User: Which part of the chemotaxis response regulator CheY, from Alteromonadaceae, does this 89-residue minibinder cover?

Target: MDKLRPILVVDDVEAICTFICTVLQGNGYVHVDTAHDSAEVMSRVCRIDYQLILMDIKLPKVDGLELLSILHDEIPDAKIVMCSADTSEETVNLAYEIGAVGFLEKPVTPMSLLSLMERL

Starting binder: MRVRVMRMKDGELVALPLGYEDEDEDEDSVPYAKVIDSDGEFYDLDFGDKEIADEFAETIEEKGGKVYEVEADSDDLEEVAKEAAKKVQ

Here is the predicted structure of the unmutated complex.
């Protein structure tokens, strides 16, 4: 991934957002934004062309897979990676079928996150 | 057990074990922390190394949070986090 292009981290748990931001910024990613629900996601993507969106499947009031479908249709140039504790084949396959380009198992680690960033 | 407590401004709390006081910390352990949110739900954070854990704590303070250490009687990190979250600071 390009270290100068913006990344959006989507999780309703602020500590998880802060952790992911800390790892990415400590590895040279200079522009990392956060969002905690679908309204913040839509506000962010209206204003900034994100290269990557890291998005929790479990979000308040909305299914993250449903939001993935909306974003895939509306901003197809953004890469979207789903994060989840549920790594069932059905969930993973559905995420990729909708348009995700990656999948991270929770808890996210610095190694799993940075390895993903290198593969994208 | 010695625990770093990180109170976030939004009501979340992170508890990170620091090992036994006055001894060299064994750095080959993976430092797992527990998050307790305002609803009492627990989440895991795997910082991977001490430098990332320290940077996280600095970020919490920059955002107006509080970072301090306690000597906990329990070795159950979730119980330590739960007890810390109940205290009015």
């Amino acid at each position: 991934m390009d270290k100068l292009r913006p990344i959006l981290v989507v999780d309703d748990v602020e500590a998880i957002c802060t952790f992911i931001c800390t790892v990415l910024q400590g590895n040279g990613y200079v522009h990392v934004d956060t969002a905690h629900d679908s309204a913040e996601v839509m506000s962010r993507v209206c204003r900034i062309d994100y290269q990557l969106i890291l998005m929790d499947i479990k979000l308040p009031k909305v299914d993250g897979l449903e939001l993935l479908s909306i974003l895939h249709d509306e901003i197809p140039d953004a890469k979207i990676v789903m994060c989840s504790a549920d790594t069932s084949e059905e969930t993973v396959n559905l995420a990729y079928e909708i348009g995700a380009v990656g999948f991270l198992e929770k808890p996210v680690t610095p190694m799993s996150l940075l390895s993903l960033m290198e593969r994208l | 057990m010695r625990v770093r407590v990180m109170r976030m401004k939004d009501g979340e709390l992170v508890a990170l074990p620091l090992g036994y006081e006055d001894e060299d910390e064994d750095e080959d352990s993976v430092p797992y922390a527990k998050v307790i949110d305002s609803d009492g739900e627990f989440y895991d954070l795997d910082f991977g190394d001490k430098e990332i854990a320290d940077e996280f704590a600095e970020t919490i303070e920059e955002k107006g949070g509080k970072v301090y250490e306690v000597e906990a009687d329990s070795d159950d990190l979730e119980e330590v986090a739960k007890e810390a979250a109940k205290k009015v600071q």

Expert: It covers the target helix carrying E14, A15, I16, T18 and F19, the loop residue V13 just before it, and a neighboring patch formed by P107, T109 and P110. The binder meets this surface mainly with its sheet and second helix. All structures and outcomes here are computed predictions, with no measured affinity behind them.

User: Each step edits the binder and is compared with the best design so far. What does G48Y do?

Expert: It is expected to hurt. In this binder loop, glycine only grazes the target's P110, while tyrosine packs against P110 and M111. The added contact doesn't explain the loss; the loop may need glycine's backbone freedom. G48 stays.

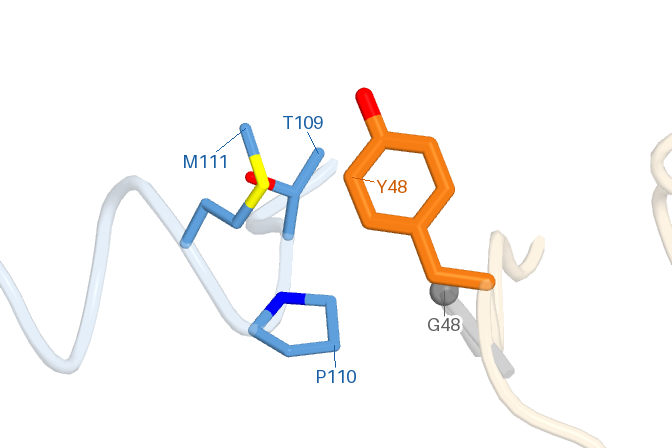
G48Y near the target's P110 and M111, with the old side chain gray, the new one orange and target residues blue. In every panel, a dashed line is a polar contact in that particular model; the description keeps to bonds found in a majority of the models.

User: What about E55K with F56L, in the second helix?

Expert: The pair is predicted to weaken binding greatly and is dropped. K55 rests on the target's T22, which glutamate hardly reaches. But where F56 covers the target's A15, T18 and F19, leucine keeps only T18, and binder D10 stops packing on target E14. Losing the ring's coverage is a plausible cause, though neither edit is tested alone.

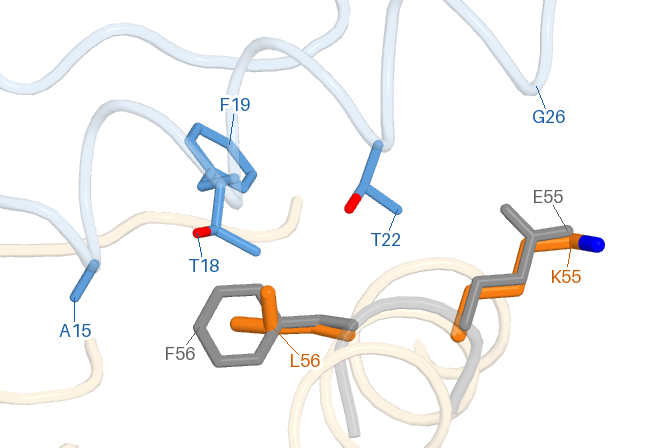
E55K and F56L beside the target's A15, T18, F19 and T22.

User: And E12Q, in the second strand?

Expert: This edit is predicted to be deleterious, so E12 stays. The glutamate packs on the target's V13 and E14 and hydrogen-bonds to the backbone of E14 and A15. Glutamine retains only the A15 bond, and binder D10 again loses its packing. A carboxylate probably suits this spot because the start of a helix offers free backbone NH groups and a partial positive charge.

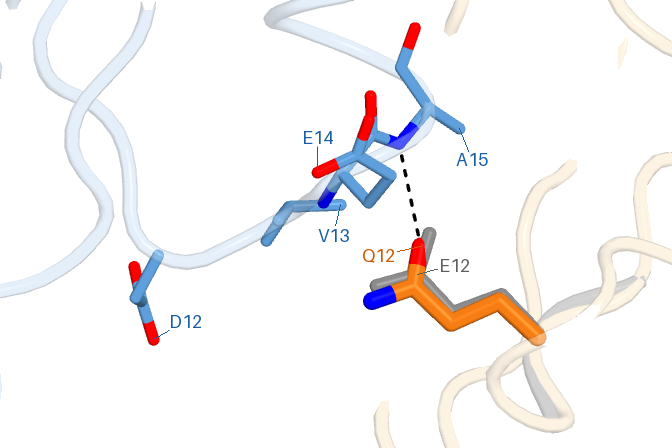
E12Q with target residues D12 through A15.

User: How does F47Y fare?

Expert: It is predicted to destabilize the complex severely, and is not kept. Either ring, extending from a binder loop, lies against the target's F19, so the contacts offer no explanation. The added hydroxyl may be crowded or lack a polar partner.

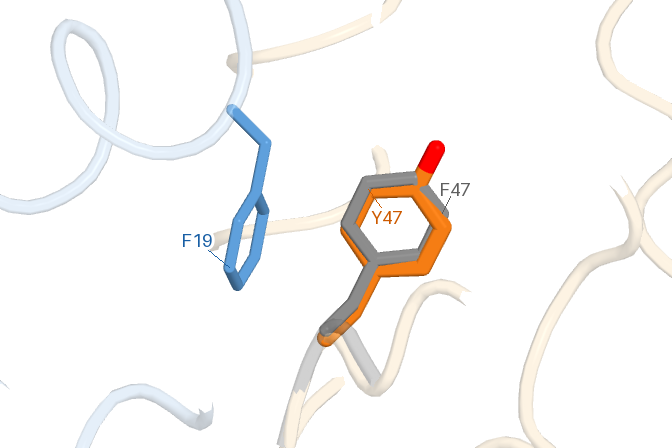
F47Y next to the target's F19.

User: What happens with I52W, in the second helix?

Expert: It is predicted to strengthen binding and is carried forward. Isoleucine touches only the target's P110, whereas tryptophan also reaches F19, T22, V23 and G26. The broad ring seems to bridge the target helix and the proline patch. Binder T59 also gains a hydrogen bond to target T22 and binder K63 packs on T18, although binder Y43 loses I16.

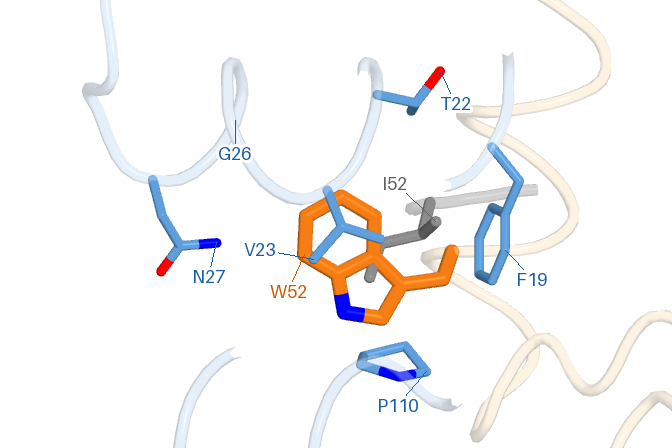
I52W among the target's F19, T22, V23, G26 and P110.

User: With W52 in place, what does D44L do in the fourth strand?

Expert: It is expected to hurt badly. Aspartate packs against the target's P107, but leucine only brushes it, and binder W52 loses contact with target F19. A short polar side chain may simply fit this edge better. D44 is retained.

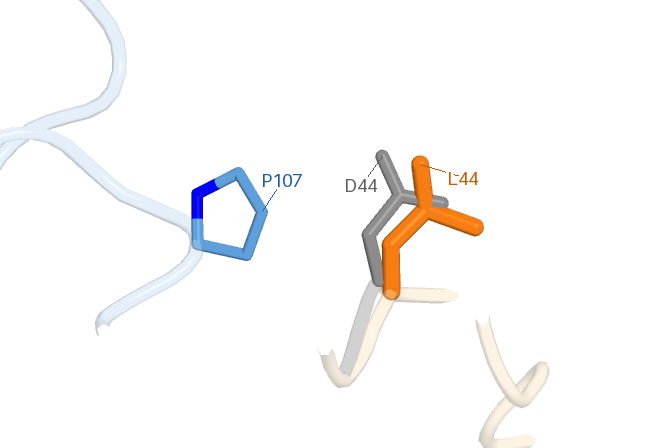
D44L beside the target's P107.

User: And E55H?

Expert: The prediction is neutral, so the best design so far stands. In that design, binder E55 packs on the target's T22. Histidine makes only glancing contact, which suggests that this packing contributes little.

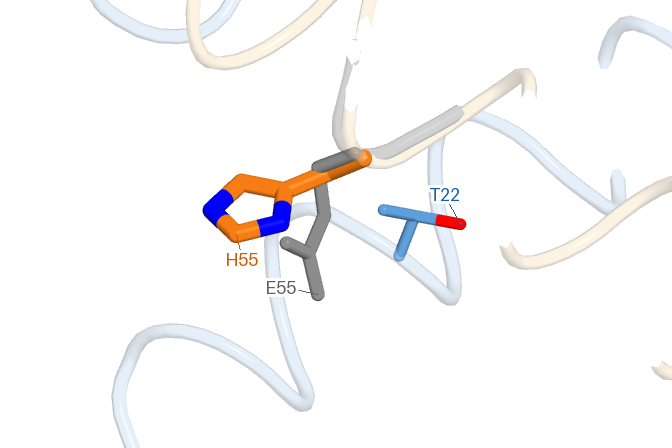
E55H near the target's T22.

User: What about E12L?

Expert: Binding is predicted to weaken sharply, and the edit is discarded. Leucine still touches the target's E14 but gives up V13 and both backbone hydrogen bonds. Binder D10 and W52 also lose their packing on target E14 and F19, respectively. A hydrocarbon side chain cannot accept hydrogen bonds, which may be why it fares worse than glutamine did.

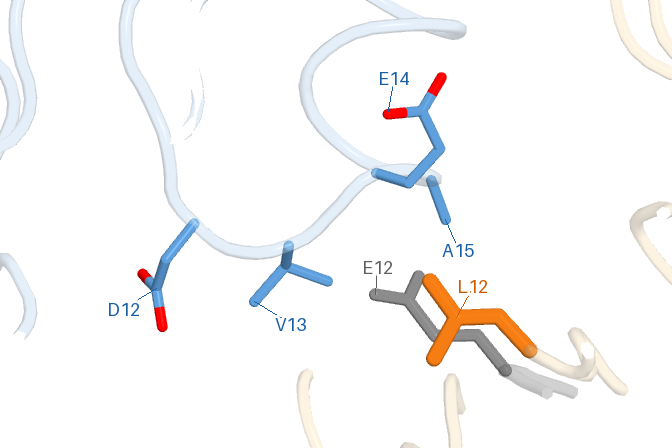
E12L facing the target's V13, E14 and A15.

User: How does L45A turn out, in the fourth strand?

Expert: It is predicted to destabilize the complex. Leucine sits against the target's I16 and F19, while alanine reaches neither and just skims P107. Binder W52 loses F19 as well. The methyl group likely leaves a hydrophobic patch poorly covered, and L45 stays.

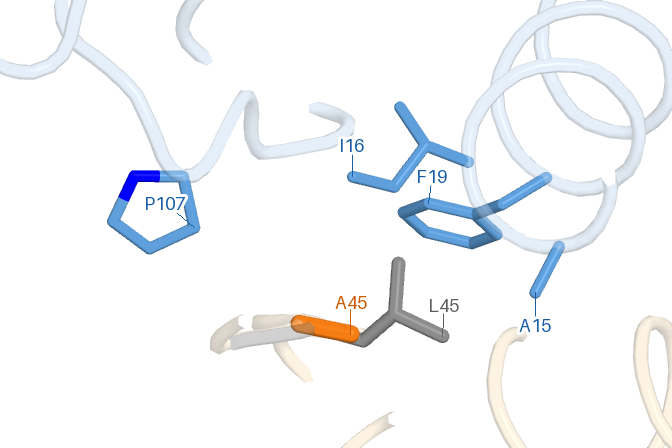
L45A with the target's I16, F19 and P107.

User: And W52A together with E55Y?

Expert: Together they are expected to hurt, so neither is adopted. Alanine has no lasting contact in place of tryptophan's reach from the target's F19 to P110. Y55 packs on target T22 as glutamate does, and binder T59 trades its hydrogen bond to T22 for packing. Given the earlier gain from I52W, the missing ring is the likelier cause.

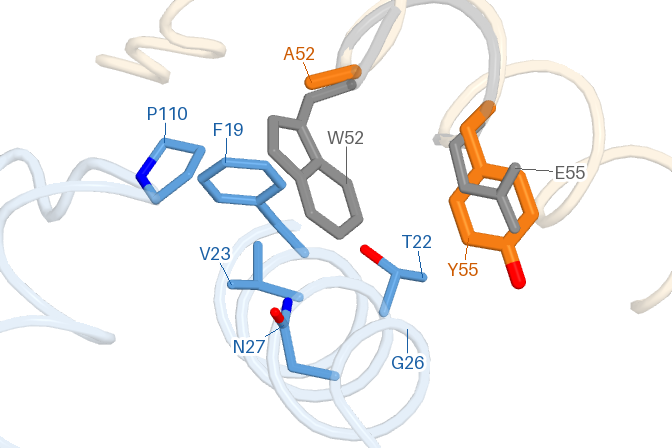
W52A and E55Y by the target's F19, T22, V23, G26 and P110.

User: What do E12Y and L45K do as a pair?

Expert: They are predicted to be highly deleterious and are set aside. The variant cannot be placed reliably on the target, so its contacts are unknown. It removes the carboxylate that bonds to the target's helix backbone and puts a charge where leucine meets I16 and F19. Either could be responsible.

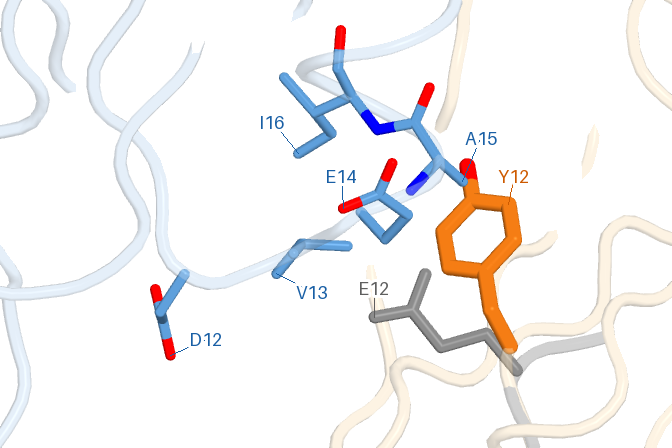
E12Y near the target's V13, E14 and A15, with the variant overlaid on the earlier design's pose.

User: What about E12V?

Expert: This edit is predicted to destabilize the complex greatly. Valine makes only faint contact with the target's A15, losing glutamate's packing and both hydrogen bonds, and binder W52 comes off target F19. As with leucine, the target's backbone is probably left without a partner. E12 remains.

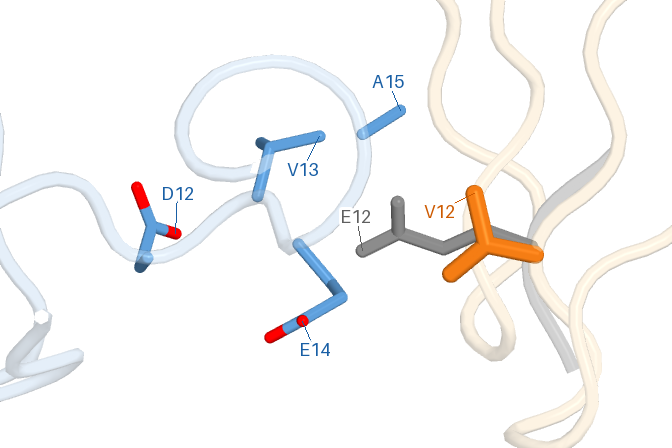
E12V beside the target's V13, E14 and A15.

User: And E12P with Y32K?

Expert: The combination is predicted to weaken binding and is not kept. Proline grazes the target's E14 and A15 without hydrogen-bonding. In the third strand, K32 packs on target P107 just as tyrosine does. Binder D10 loses both its packing and its like-charge approach to target E14. The lost bonds fit the pattern at binder position 12, but it is unclear why the penalty is milder than with valine or leucine.

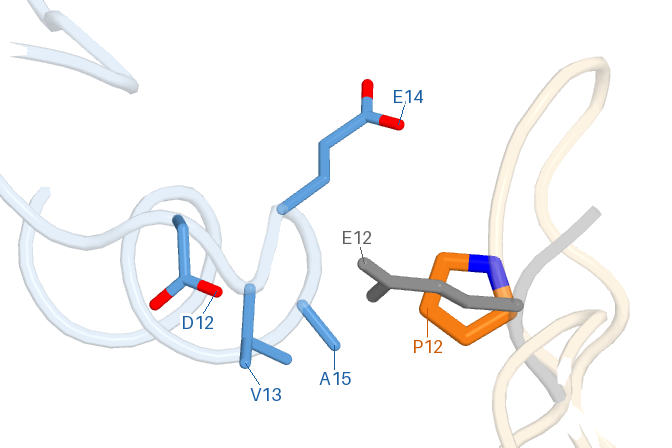
E12P with the target's V13, E14 and A15.

User: What comes of M8L with D46N?

Expert: The pair is predicted to be beneficial and joins W52 in the best design so far. The contacts don't show why. In the first strand, L8 packs on the target's E14 and A15 like methionine. In the fourth, N46 packs on the target's P107 and T109 like aspartate. Binder W52 even loses F19, so that contact appears dispensable. A less flexible side chain at 8 or the removal of a charge at 46 could help, but neither edit can be credited alone.

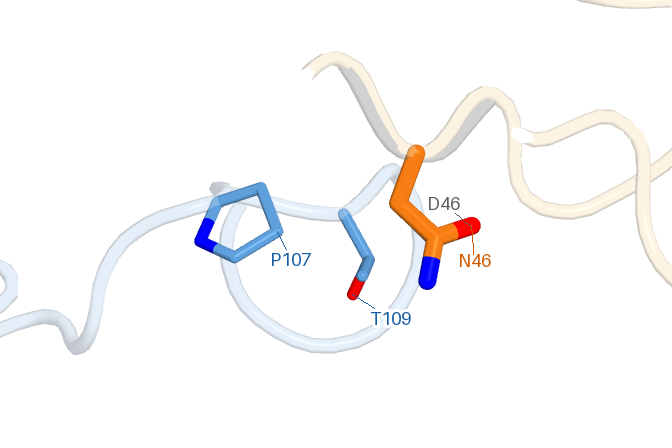
D46N against the target's P107 and T109.

User: From there, what about D10N and E55F?

Expert: They are expected to make little difference and are not carried forward. In a binder loop, N10 removes the like-charge pairing with the target's E14 but also most of the packing there. F55 rests on target T22, as glutamate does. Both positions may be tolerant, or their effects may cancel.

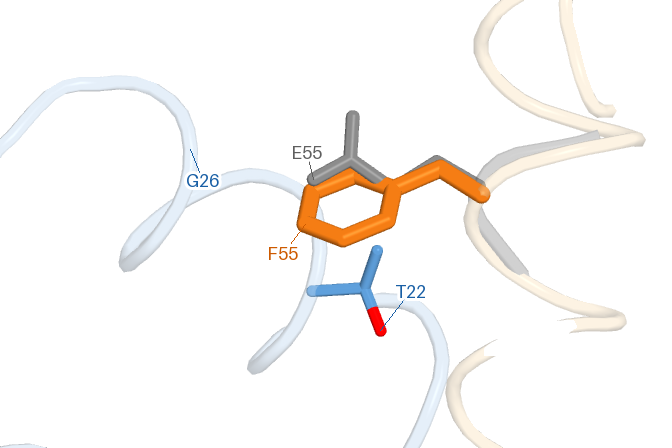
E55F near the target's T22 and G26.

User: How about G40A with F47L?

Expert: This pair is predicted to be deleterious, so both are dropped. Binder position 40, in the fourth strand, has no persistent target contact with either residue, and L47 still meets the target's F19. The contacts leave the cause open: leucine may fit less snugly than the ring, or alanine may strain the binder's fold.

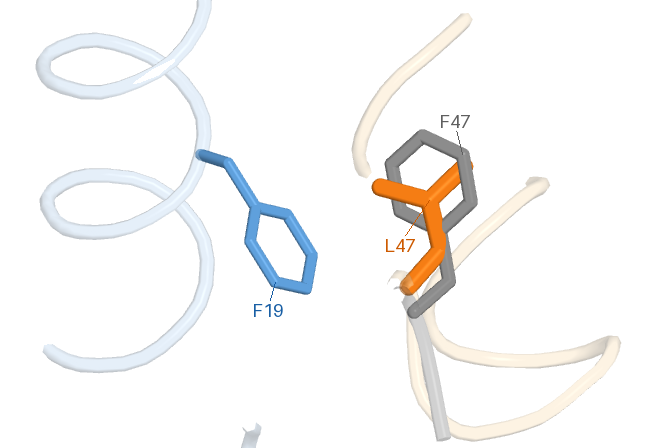
F47L beside the target's F19.

User: And L45I?

Expert: It is predicted to be neutral, and L45 stays. Isoleucine keeps the target's I16 and F19 and adds A15, while binder K63 forms a salt bridge with target E14. The extra contacts bring no clear gain. Taken with L45A, this suggests that hydrophobic bulk matters more here than exact branching.

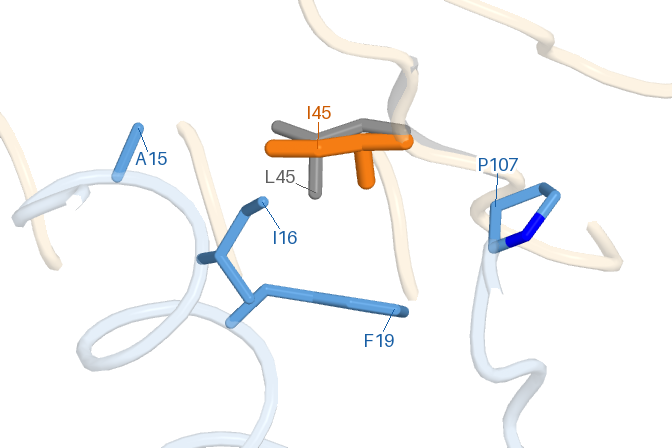
L45I among the target's A15, I16 and F19.

User: What does N46F do?

Expert: It is expected to hurt substantially, so N46 stays. Asparagine touches the target's P107 and T109, but phenylalanine keeps only T109. Binder E55 loses target T22, while binder Y43 regains I16. The ring may be too large or too nonpolar for a loop site that accepts aspartate and asparagine.

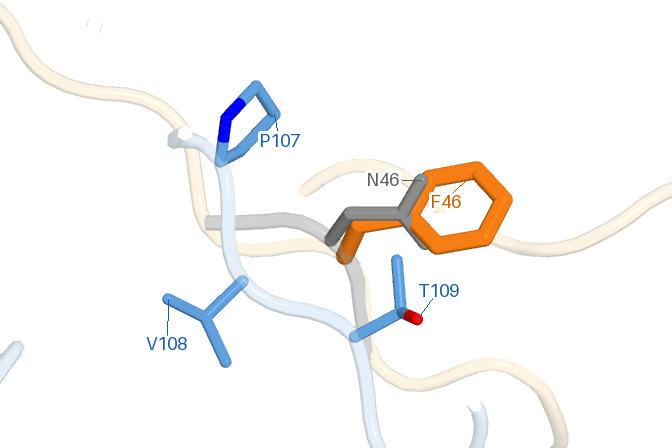
N46F by the target's P107, V108 and T109.

User: Which design is best overall?

Expert: The one carrying M8L, D46N and I52W. It is predicted to bind more strongly than the start, and its interface is modelled with confidence.

Final binder: MRVRVMRLKDGELVALPLGYEDEDEDEDSVPYAKVIDSDGEFYDLNFGDKEWADEFAETIEEKGGKVYEVEADSDDLEEVAKEAAKKVQ

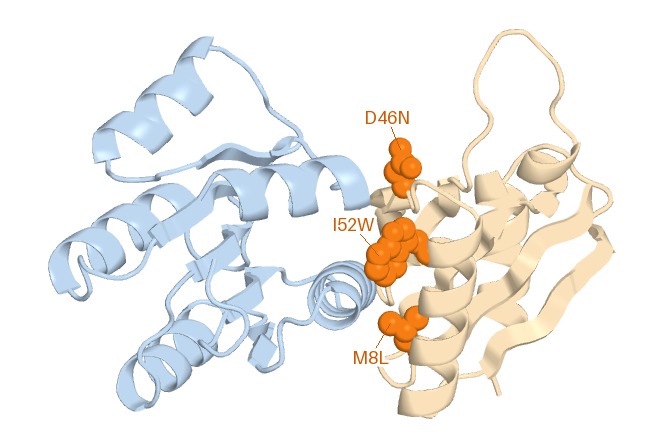
The final complex, with the target pale blue, the binder pale orange and the side chains that differ from the start as orange spheres.

User: So what does this target want from a binder?

Expert: The predictions favor glutamate at binder position 12, hydrogen-bonded to the backbone of the target's E14 and A15. Beside that polar anchor, they favor hydrophobic cover for the target helix: leucine or isoleucine at 45 against I16 and F19, phenylalanine at 47 against F19, and probably phenylalanine at 56 against T18 and F19. Tryptophan at 52 extends the cover to the target's T22, V23, G26 and P110.

Along the target's P107 and T109, small polar side chains are preferred: binder D44 and N46, the latter supported only together with L8. Binder position 55 appears tolerant.

The predictions argue against replacing binder E12, shrinking L45, adding a hydroxyl to F47, swapping G48 for tyrosine, or putting large hydrophobic groups at 44 and 46.